Researcher: The target is an SCP domain-containing protein from rosids: MDNSIGPYGENLAEGYGQMDVVDVVKFWASEKPHYDYKSNSCVDDECLHYTQIVWSTSVHVGCGRIKCENGWLFVICSYDPPGNIEGQRPYQKKIQ

The starting nanobody, numbered sequentially along the chain, is: QVQLQESGGGLVQAGGSLRLSCAASGTISRIFSMGWYRQAPGKEREFVATINFNGKINYADSVKGRFTISRDNAKNTVYLQMNSLKPEDTAVYYCAVNTLRREPRFYWGQGTQVTVSS

Predicted complex (target, then binder):
């Protein structure tokens, strides 16, 4: 999206102190209850970190953690091809 | 909005103990971590300890073995048990909550003074 040099989708988190990539990804994935498939929208809270994680056409992911001064951390996961495309669903529900 | 209420600071002699508490209230969304930071005069705020949503705990090297962080999930309250206190532990201790939202990124308490006399 807007802070990548390539055409990759991104999930970005920043924090103060200790943040492990795995824990951040687990927390993003816990948005799942807020995604409503029928309306293809987020309800009651954000969900777009989750939808990018499960985006069916995003077949490559790379994550990194950057330590900055004073204990600031950034966690970035990049997805290729990018997901969260307006008007599209992250996956198809099973048919019967 | 999360509001943080800290307590437990004070003056203590070296070798003594204090227990800090921080209760989170208000419109509580999902919380990634709760923790403690401290700032001594003339120094930058530094990490002390965190406990995250799945119970993982991290300590600064300077406090390992002396400080213990714990959480009461039912009360959204985090504690810092500080034992074997040293004069260099003197600082304002801040409770912090990280929600991993883009804005606001963190909520900070007002801080509680801990002073360790020799």
């Amino acid at each position: 999206m807007d802070n990548s040099i390539g055409p990759y989708g991104e999930n970005l988190a920043e924090g103060y102190g200790q943040m492990d990539v795995v824990d951040v990804v687990k927390f993003w994935a816990s948005e799942k209850p807020h995604y409503d498939y029928k309306s293809n929208s987020c309800v009651d809270d954000e969900c777009l970190h989750y939808t990018q994680i499960v985006w069916s056409t995003s077949v490559h992911v790379g994550c990194g953690r950057i330590k900055c001064e004073n204990g600031w951390l950034f966690v970035i996961c990049s997805y290729d091809p990018p997901g969260n495309i307006e008007g599209q669903r992250p996956y198809q529900k099973k048919i019967q | 909005q999360v509001q943080l209420q800290e307590s437990g600071g004070g003056l203590v002699q070296a070798g003594g103990s204090l227990r800090l508490s921080c209760a989170a209230s208000g419109t509580i969304s999902r919380i990634f971590s709760m923790g403690w930071y401290r700032q001594a005069p003339g120094k930058e705020r530094e990490f002390v300890a965190t406990i995250n949503f799945n119970g993982k705990i991290n300590y600064a090297d300077s406090v390992k073995g002396r400080f213990t962080i714990s959480r009461d999930n039912a009360k959204n309250t985090v504690y810092l048990q500080m034992n074997s206190l040293k004069p260099e532990d003197t600082a304002v201790y801040y409770c912090a909550v990280n929600t991993l939202r883009r804005e606001p990124r963190f909520y900070w308490g007002q801080g509680t003074q801990v002073t360790v006399s020799s």

Modeller: None of these binders has been made or tested, so all structures and binding effects are predictions.

Researcher: Is the F32M + R102N candidate worse at binding than the starting design?

Modeller: Yes, it is predicted to be far worse. In CDR1, Phe32 lies against the target's Met19, Asp23, Val24 and Phe27, and methionine loses the Met19 contact. In CDR3, Arg102 has no steady partner and asparagine only grazes the target's Glu46. The ring may fill that largely hydrophobic patch better, but the two mutations cannot be separated. The parent sequence stays.

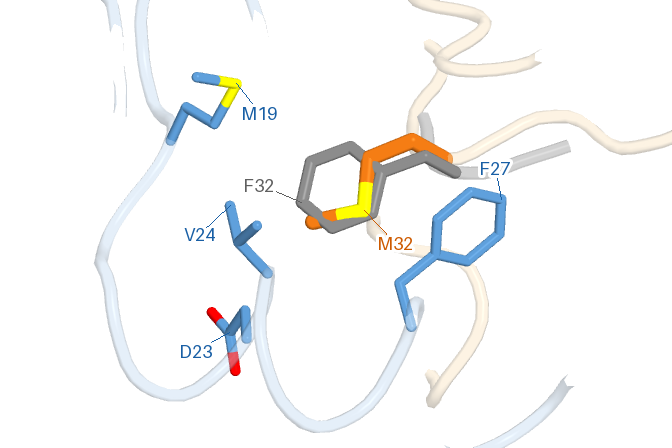
F32M beside target Met19, Asp23, Val24 and Phe27, with the old side chain gray, the new one orange and target residues blue. These views use one predicted model apiece and draw its polar contacts as dashes; the text follows the consensus of the predictions, so the two can differ.

Researcher: Would N98Q hurt how the binder sticks?

Modeller: No, it should help, and it enters the parent sequence. Asn98 in CDR3 only brushes the target. Glutamine, one carbon longer, rests on the target's Gly15 and Tyr16 and hydrogen-bonds to the Tyr16 backbone, a bond the binder's Tyr37 gives up. The extra reach probably suits this strand.

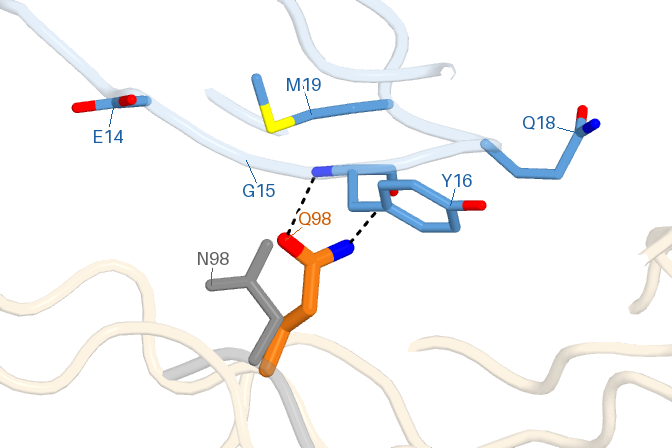
N98Q with target Glu14, Gly15 and Tyr16.

Researcher: Comment on whether P104E favours or disfavours binding.

Modeller: It favours binding in the prediction and is kept. Neither side chain at this CDR3 position contacts the target steadily, but the binder's Arg101 gains a salt bridge to target Glu46. Removing proline's constraint may let the loop settle differently.

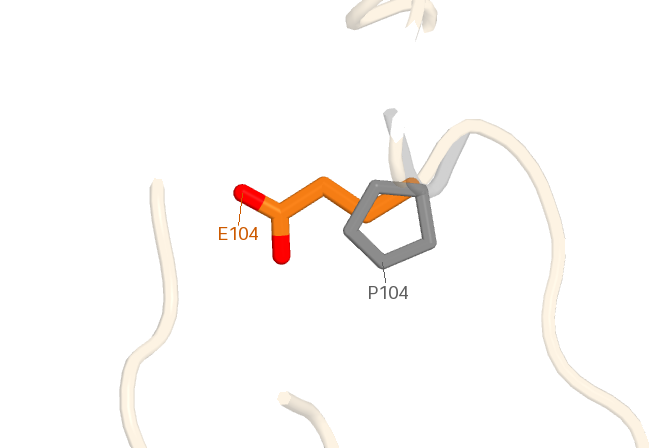
P104E, with no target residue close enough to draw.

Researcher: Does R30F + L100R improve binding, or is it a liability?

Modeller: It is a large predicted liability, and is dropped. In the parent, Arg30 of CDR1 hydrogen-bonds to the target's Ser30 and Phe27 backbone, while Leu100 of CDR3 covers target Met19, Val24 and Phe27. The candidate has no reliable docking position. Lost hydrogen bonds or a charge on a hydrophobic patch could each be responsible.

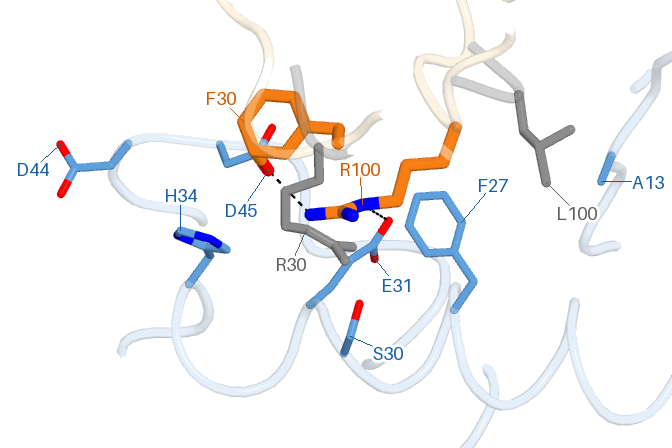
R30F + L100R near target Ala13, Phe27, Ser30 and Glu31.

Researcher: Does the F53I candidate bind worse than the parent sequence?

Modeller: Yes, much worse by prediction, so Phe53 stays. This CDR2 ring spans Lys26 and Phe27 on a target helix, whereas isoleucine reaches only Phe27. The binder's Trp108 also leaves target Tyr16. A broad, flat side chain seems to suit the spot, and contacts gained by the binder's Asn54 and Asn58 do not compensate.

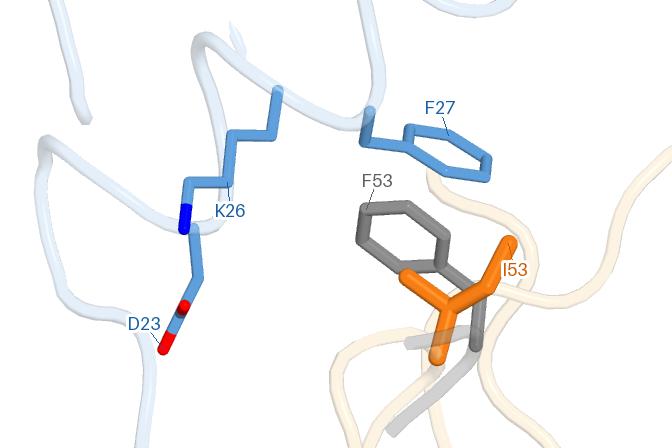
F53I with target Asp23, Lys26 and Phe27.

Researcher: Would R105E + F106L weaken binding?

Modeller: No, the pair should actually help, and both join the parent sequence. In CDR3, Arg105 forms a salt bridge with the target's Glu14 and leans on its Trp72. Glutamate loses both and puts like charges together. Leu106 keeps phenylalanine's contacts with target Tyr16 and Trp72. These contacts do not explain the gain, and neither mutation can take the credit alone.

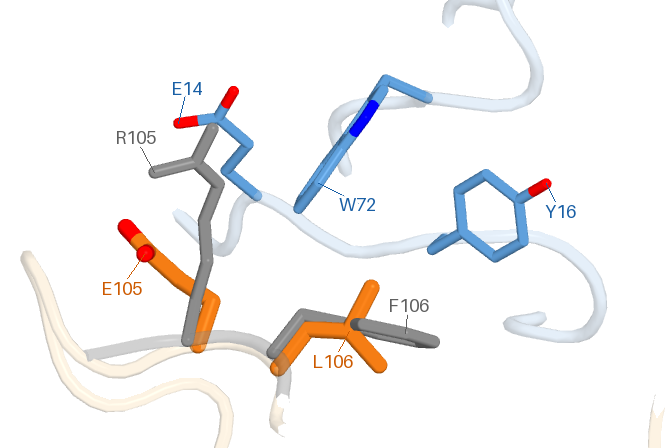
R105E + F106L with target Glu14, Tyr16 and Trp72.

Researcher: Does R30K favour or disfavour binding?

Modeller: Neither, as modelled, so Arg30 remains. Lysine still lies on the target's Phe27 and hydrogen-bonds to its Ser30, but lacks the salt bridge arginine now makes with target Glu31. A long hydrogen-bond donor appears sufficient.

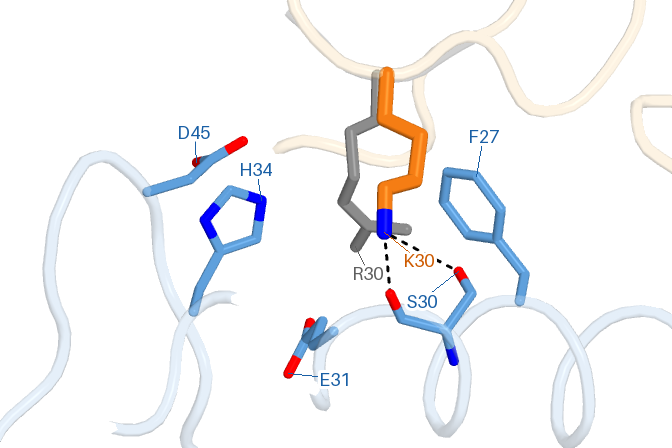
R30K with target Phe27, Ser30 and Glu31.

Researcher: Is F32I + L100Y an improvement or a liability?

Modeller: It is predicted to be a severe liability, and is set aside. The binder's Phe32 and Leu100 share the target's Met19, Val24 and Phe27, and with both replaced no convincing complex forms. Isoleucine may underfill that patch or tyrosine may crowd it.

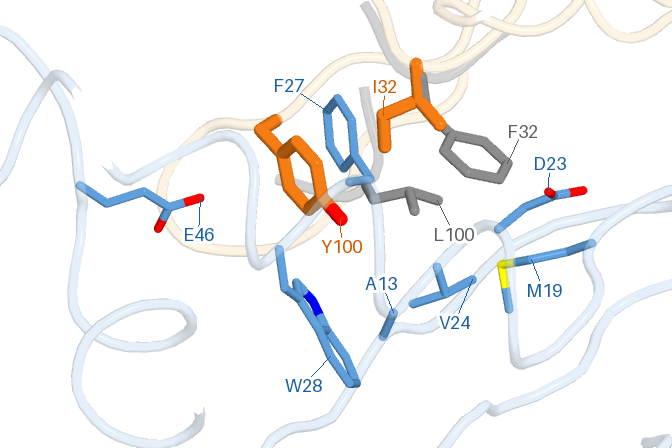
F32I + L100Y laid onto the parent's pose, near target Met19, Val24 and Phe27.

Researcher: Is the Q98Y candidate a poorer binder?

Modeller: Yes, far poorer in the model, so Gln98 stays. Tyrosine keeps the hydrogen bond to the target's Tyr16 backbone and adds contact with Gly15. However, the binder's Leu100 comes off target Met19, and its Thr50 off target Gln18. The bulky ring may disturb the surrounding fit.

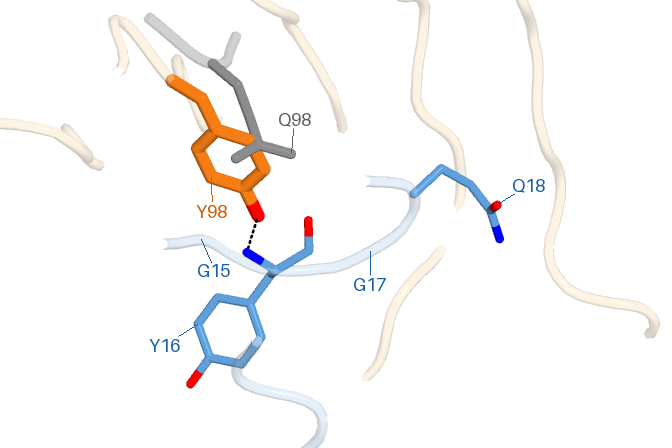
Q98Y with target Gly15, Tyr16 and Gln18.

Researcher: Would F53W hurt?

Modeller: No, the predictions show no real effect, and the parent sequence is unchanged. Tryptophan covers the target's Lys26 and Phe27, as phenylalanine does, and extends to Ser30. Alongside the isoleucine result, this suggests that an aromatic face matters and extra size adds little.

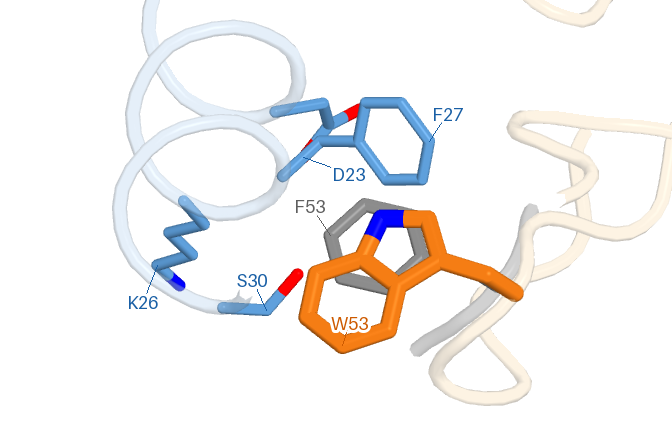
F53W with target Lys26, Phe27 and Ser30.

Researcher: Comment on how R30V + L100R affects binding.

Modeller: It is predicted to disfavour binding strongly, and is discarded. The binder loses Arg30's polar bonds and Leu100's hydrophobic cover, and no dependable pose emerges. Both candidates carrying Arg100 behave this way, which casts suspicion on it, but both also replace Arg30.

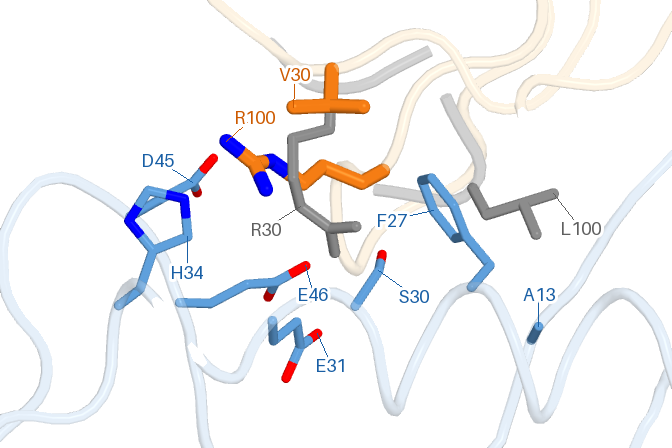
R30V + L100R laid onto the parent's pose, near target Phe27, Ser30 and Glu31.

Researcher: Does N54Y improve binding, or is it a liability?

Modeller: It is a major liability in the prediction, so Asn54 stays. This CDR2 asparagine only skims the target's Asp23 and Lys26, while tyrosine presses against both and against Phe27. The added contact does not explain the loss, though a rigid ring may fit poorly between charged side chains.

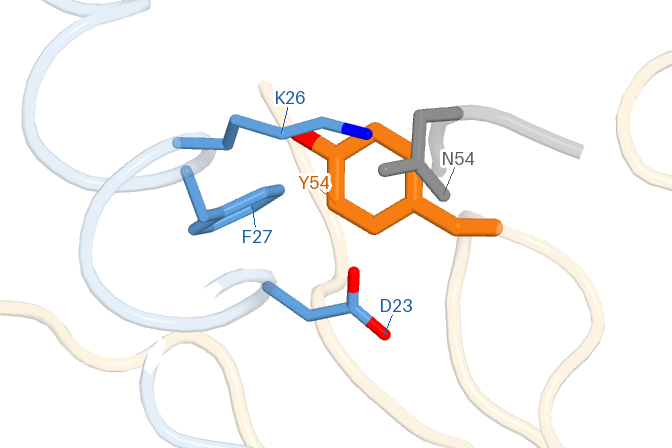
N54Y with target Asp23, Lys26 and Phe27.

Researcher: Is the Q98D candidate worse than the parent sequence?

Modeller: Yes, it is expected to bind far worse and is not kept. Aspartate loses glutamine's hydrogen bond to the target's Tyr16 backbone and hardly reaches the strand. Like the original asparagine it is probably too short, and it also brings negative charge near target Glu14.

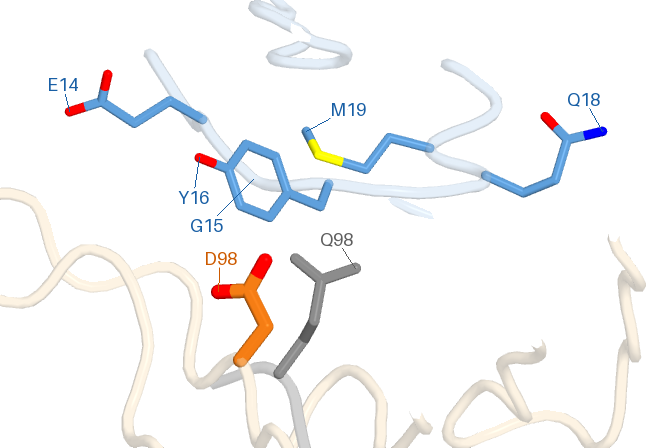
Q98D with target Glu14, Gly15 and Tyr16.

Researcher: Would L100G + E105R hurt binding?

Modeller: Yes, it is predicted to hurt badly, so the parent sequence stands. Arg105 restores the salt bridge to target Glu14, but Gly100 gives up leucine's hold on target Met19, Val24 and Phe27. The uncovered hydrophobic patch is a plausible cause, though the pair does not isolate it.

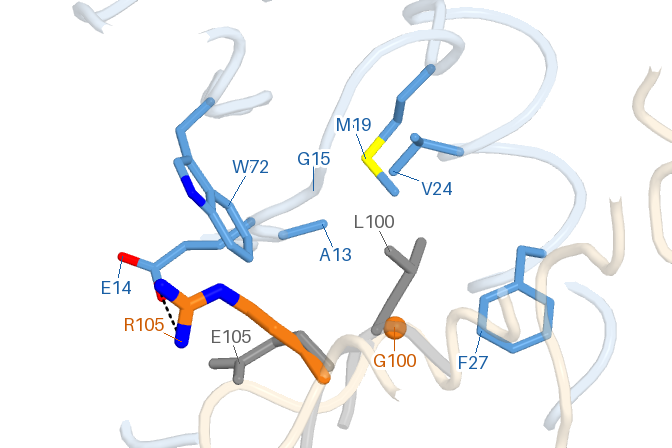
L100G + E105R with target Glu14, Met19, Val24, Phe27 and Trp72.

Researcher: Does T99I favour or disfavour binding?

Modeller: It strongly disfavours binding as modelled, and Thr99 remains. Threonine just grazes the target's Phe27, and isoleucine has no steady contact. The binder's Leu100 leaves target Val24, and its Glu104 replaces Glu105 against target Glu14. Threonine may therefore help shape CDR3.

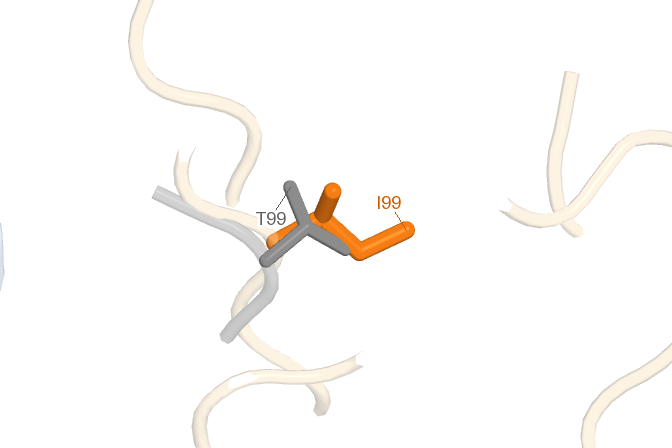
T99I, with no target residue close enough to draw.

Researcher: Is R30L a gain or a liability?

Modeller: It is a predicted liability and is not adopted. Leucine touches the target's Phe27 and His34 but cannot make arginine's hydrogen bonds or salt bridge. Since lysine is tolerated, the hydrogen bonds probably matter more. The loss is smaller than with either Arg100 pair, hinting that Arg100 does harm of its own.

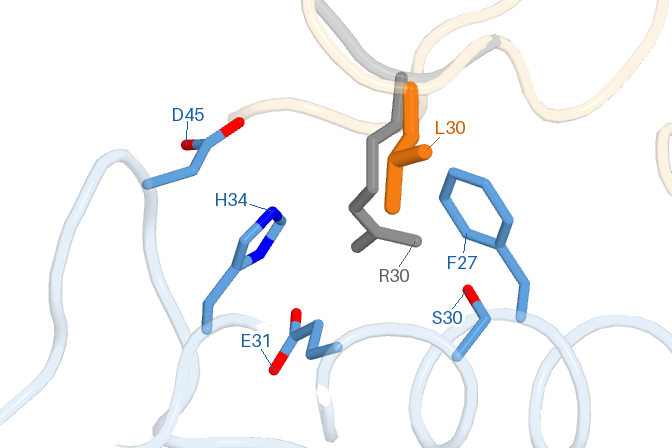
R30L with target Phe27, Ser30, Glu31 and His34.

Researcher: Does the L100I candidate bind worse?

Modeller: No, it is predicted to be about equivalent, and Leu100 stays. Isoleucine keeps the target's Val24 and Phe27 and trades Met19 for Ala13. A medium-sized aliphatic side chain seems to be what counts.

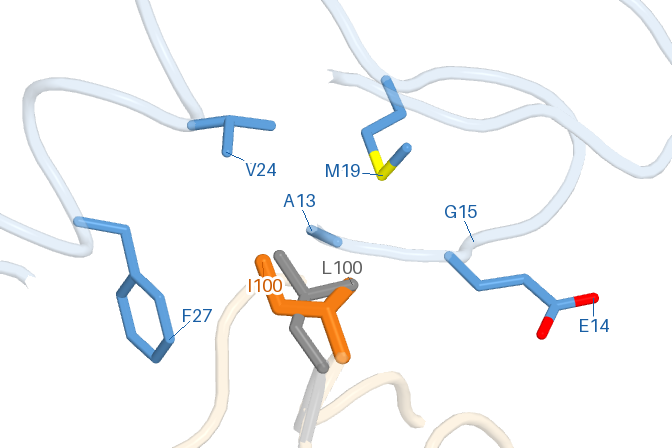
L100I with target Ala13, Met19, Val24 and Phe27.

Researcher: Would N54R hurt?

Modeller: No, it likely has no real effect on predicted binding, so Asn54 remains. Arginine gains a salt bridge to the target's Asp23 but sits against its positive Lys26, and the two effects may cancel. Its flexibility may explain why it is tolerated where tyrosine is not.

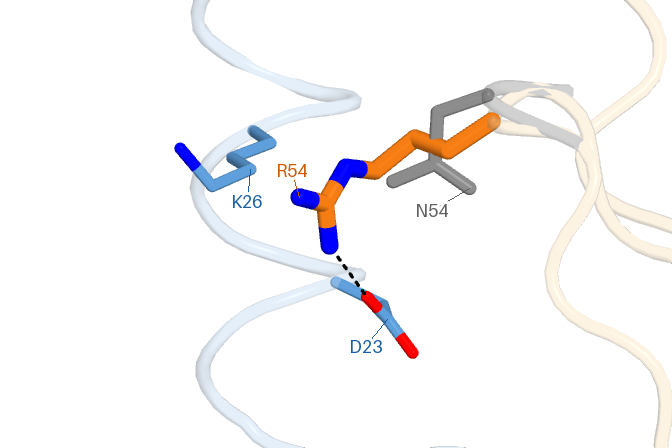
N54R with target Asp23 and Lys26.

Researcher: Comment on whether N52G favours or disfavours binding.

Modeller: It does neither in the prediction, and Asn52 is retained. Glycine removes this CDR2 residue's hydrogen bond to the target's Asp23. That bond appears dispensable, perhaps because the binder's Lys56 also pairs with Asp23.

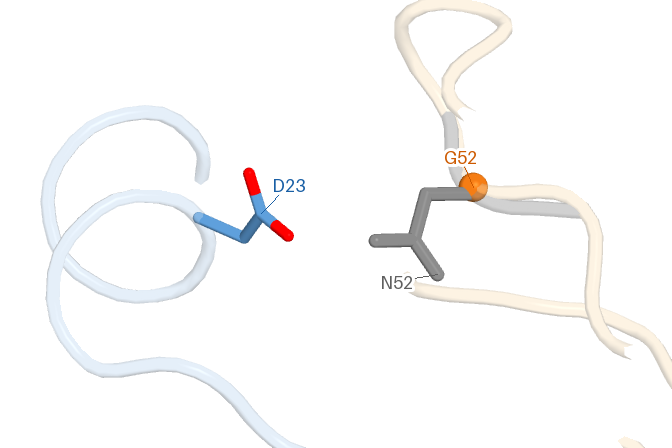
N52G with target Asp23.

Researcher: Which design is best overall?

Modeller: The one carrying N98Q + P104E + R105E + F106L, which has a confidently modelled interface and is predicted to bind far better than the start: QVQLQESGGGLVQAGGSLRLSCAASGTISRIFSMGWYRQAPGKEREFVATINFNGKINYADSVKGRFTISRDNAKNTVYLQMNSLKPEDTAVYYCAVQTLRREEELYWGQGTQVTVSS

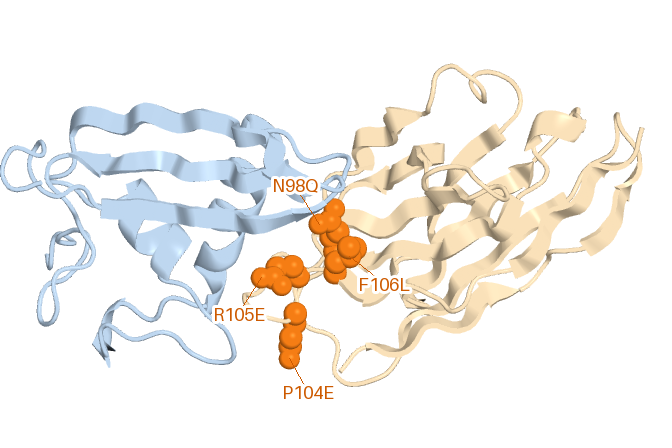
The final complex, target pale blue and binder pale orange, with side chains that differ from the start as orange spheres.

Researcher: What does this target want from a binder?

Modeller: The predictions favour hydrophobic cover over the target's Met19, Val24 and Phe27, from Phe32 and a leucine or isoleucine at binder position 100. They favour an aromatic at 53 across target Lys26 and Phe27, arginine or lysine at 30 to hydrogen-bond with target Ser30, and glutamine at 98 to reach the target's Tyr16 backbone. In CDR3 they also favour Thr99, Glu104, and Glu105 with Leu106 as a pair. The binder's Lys56 and Arg101 form salt bridges with acidic target residues, though neither is varied here.

They disfavour leucine at 30, isoleucine at 53 or 99, tyrosine at 54 or 98, and aspartate at 98. Replacing Phe32, or putting arginine, tyrosine or glycine at 100, also looks risky, although that evidence comes only from paired mutations.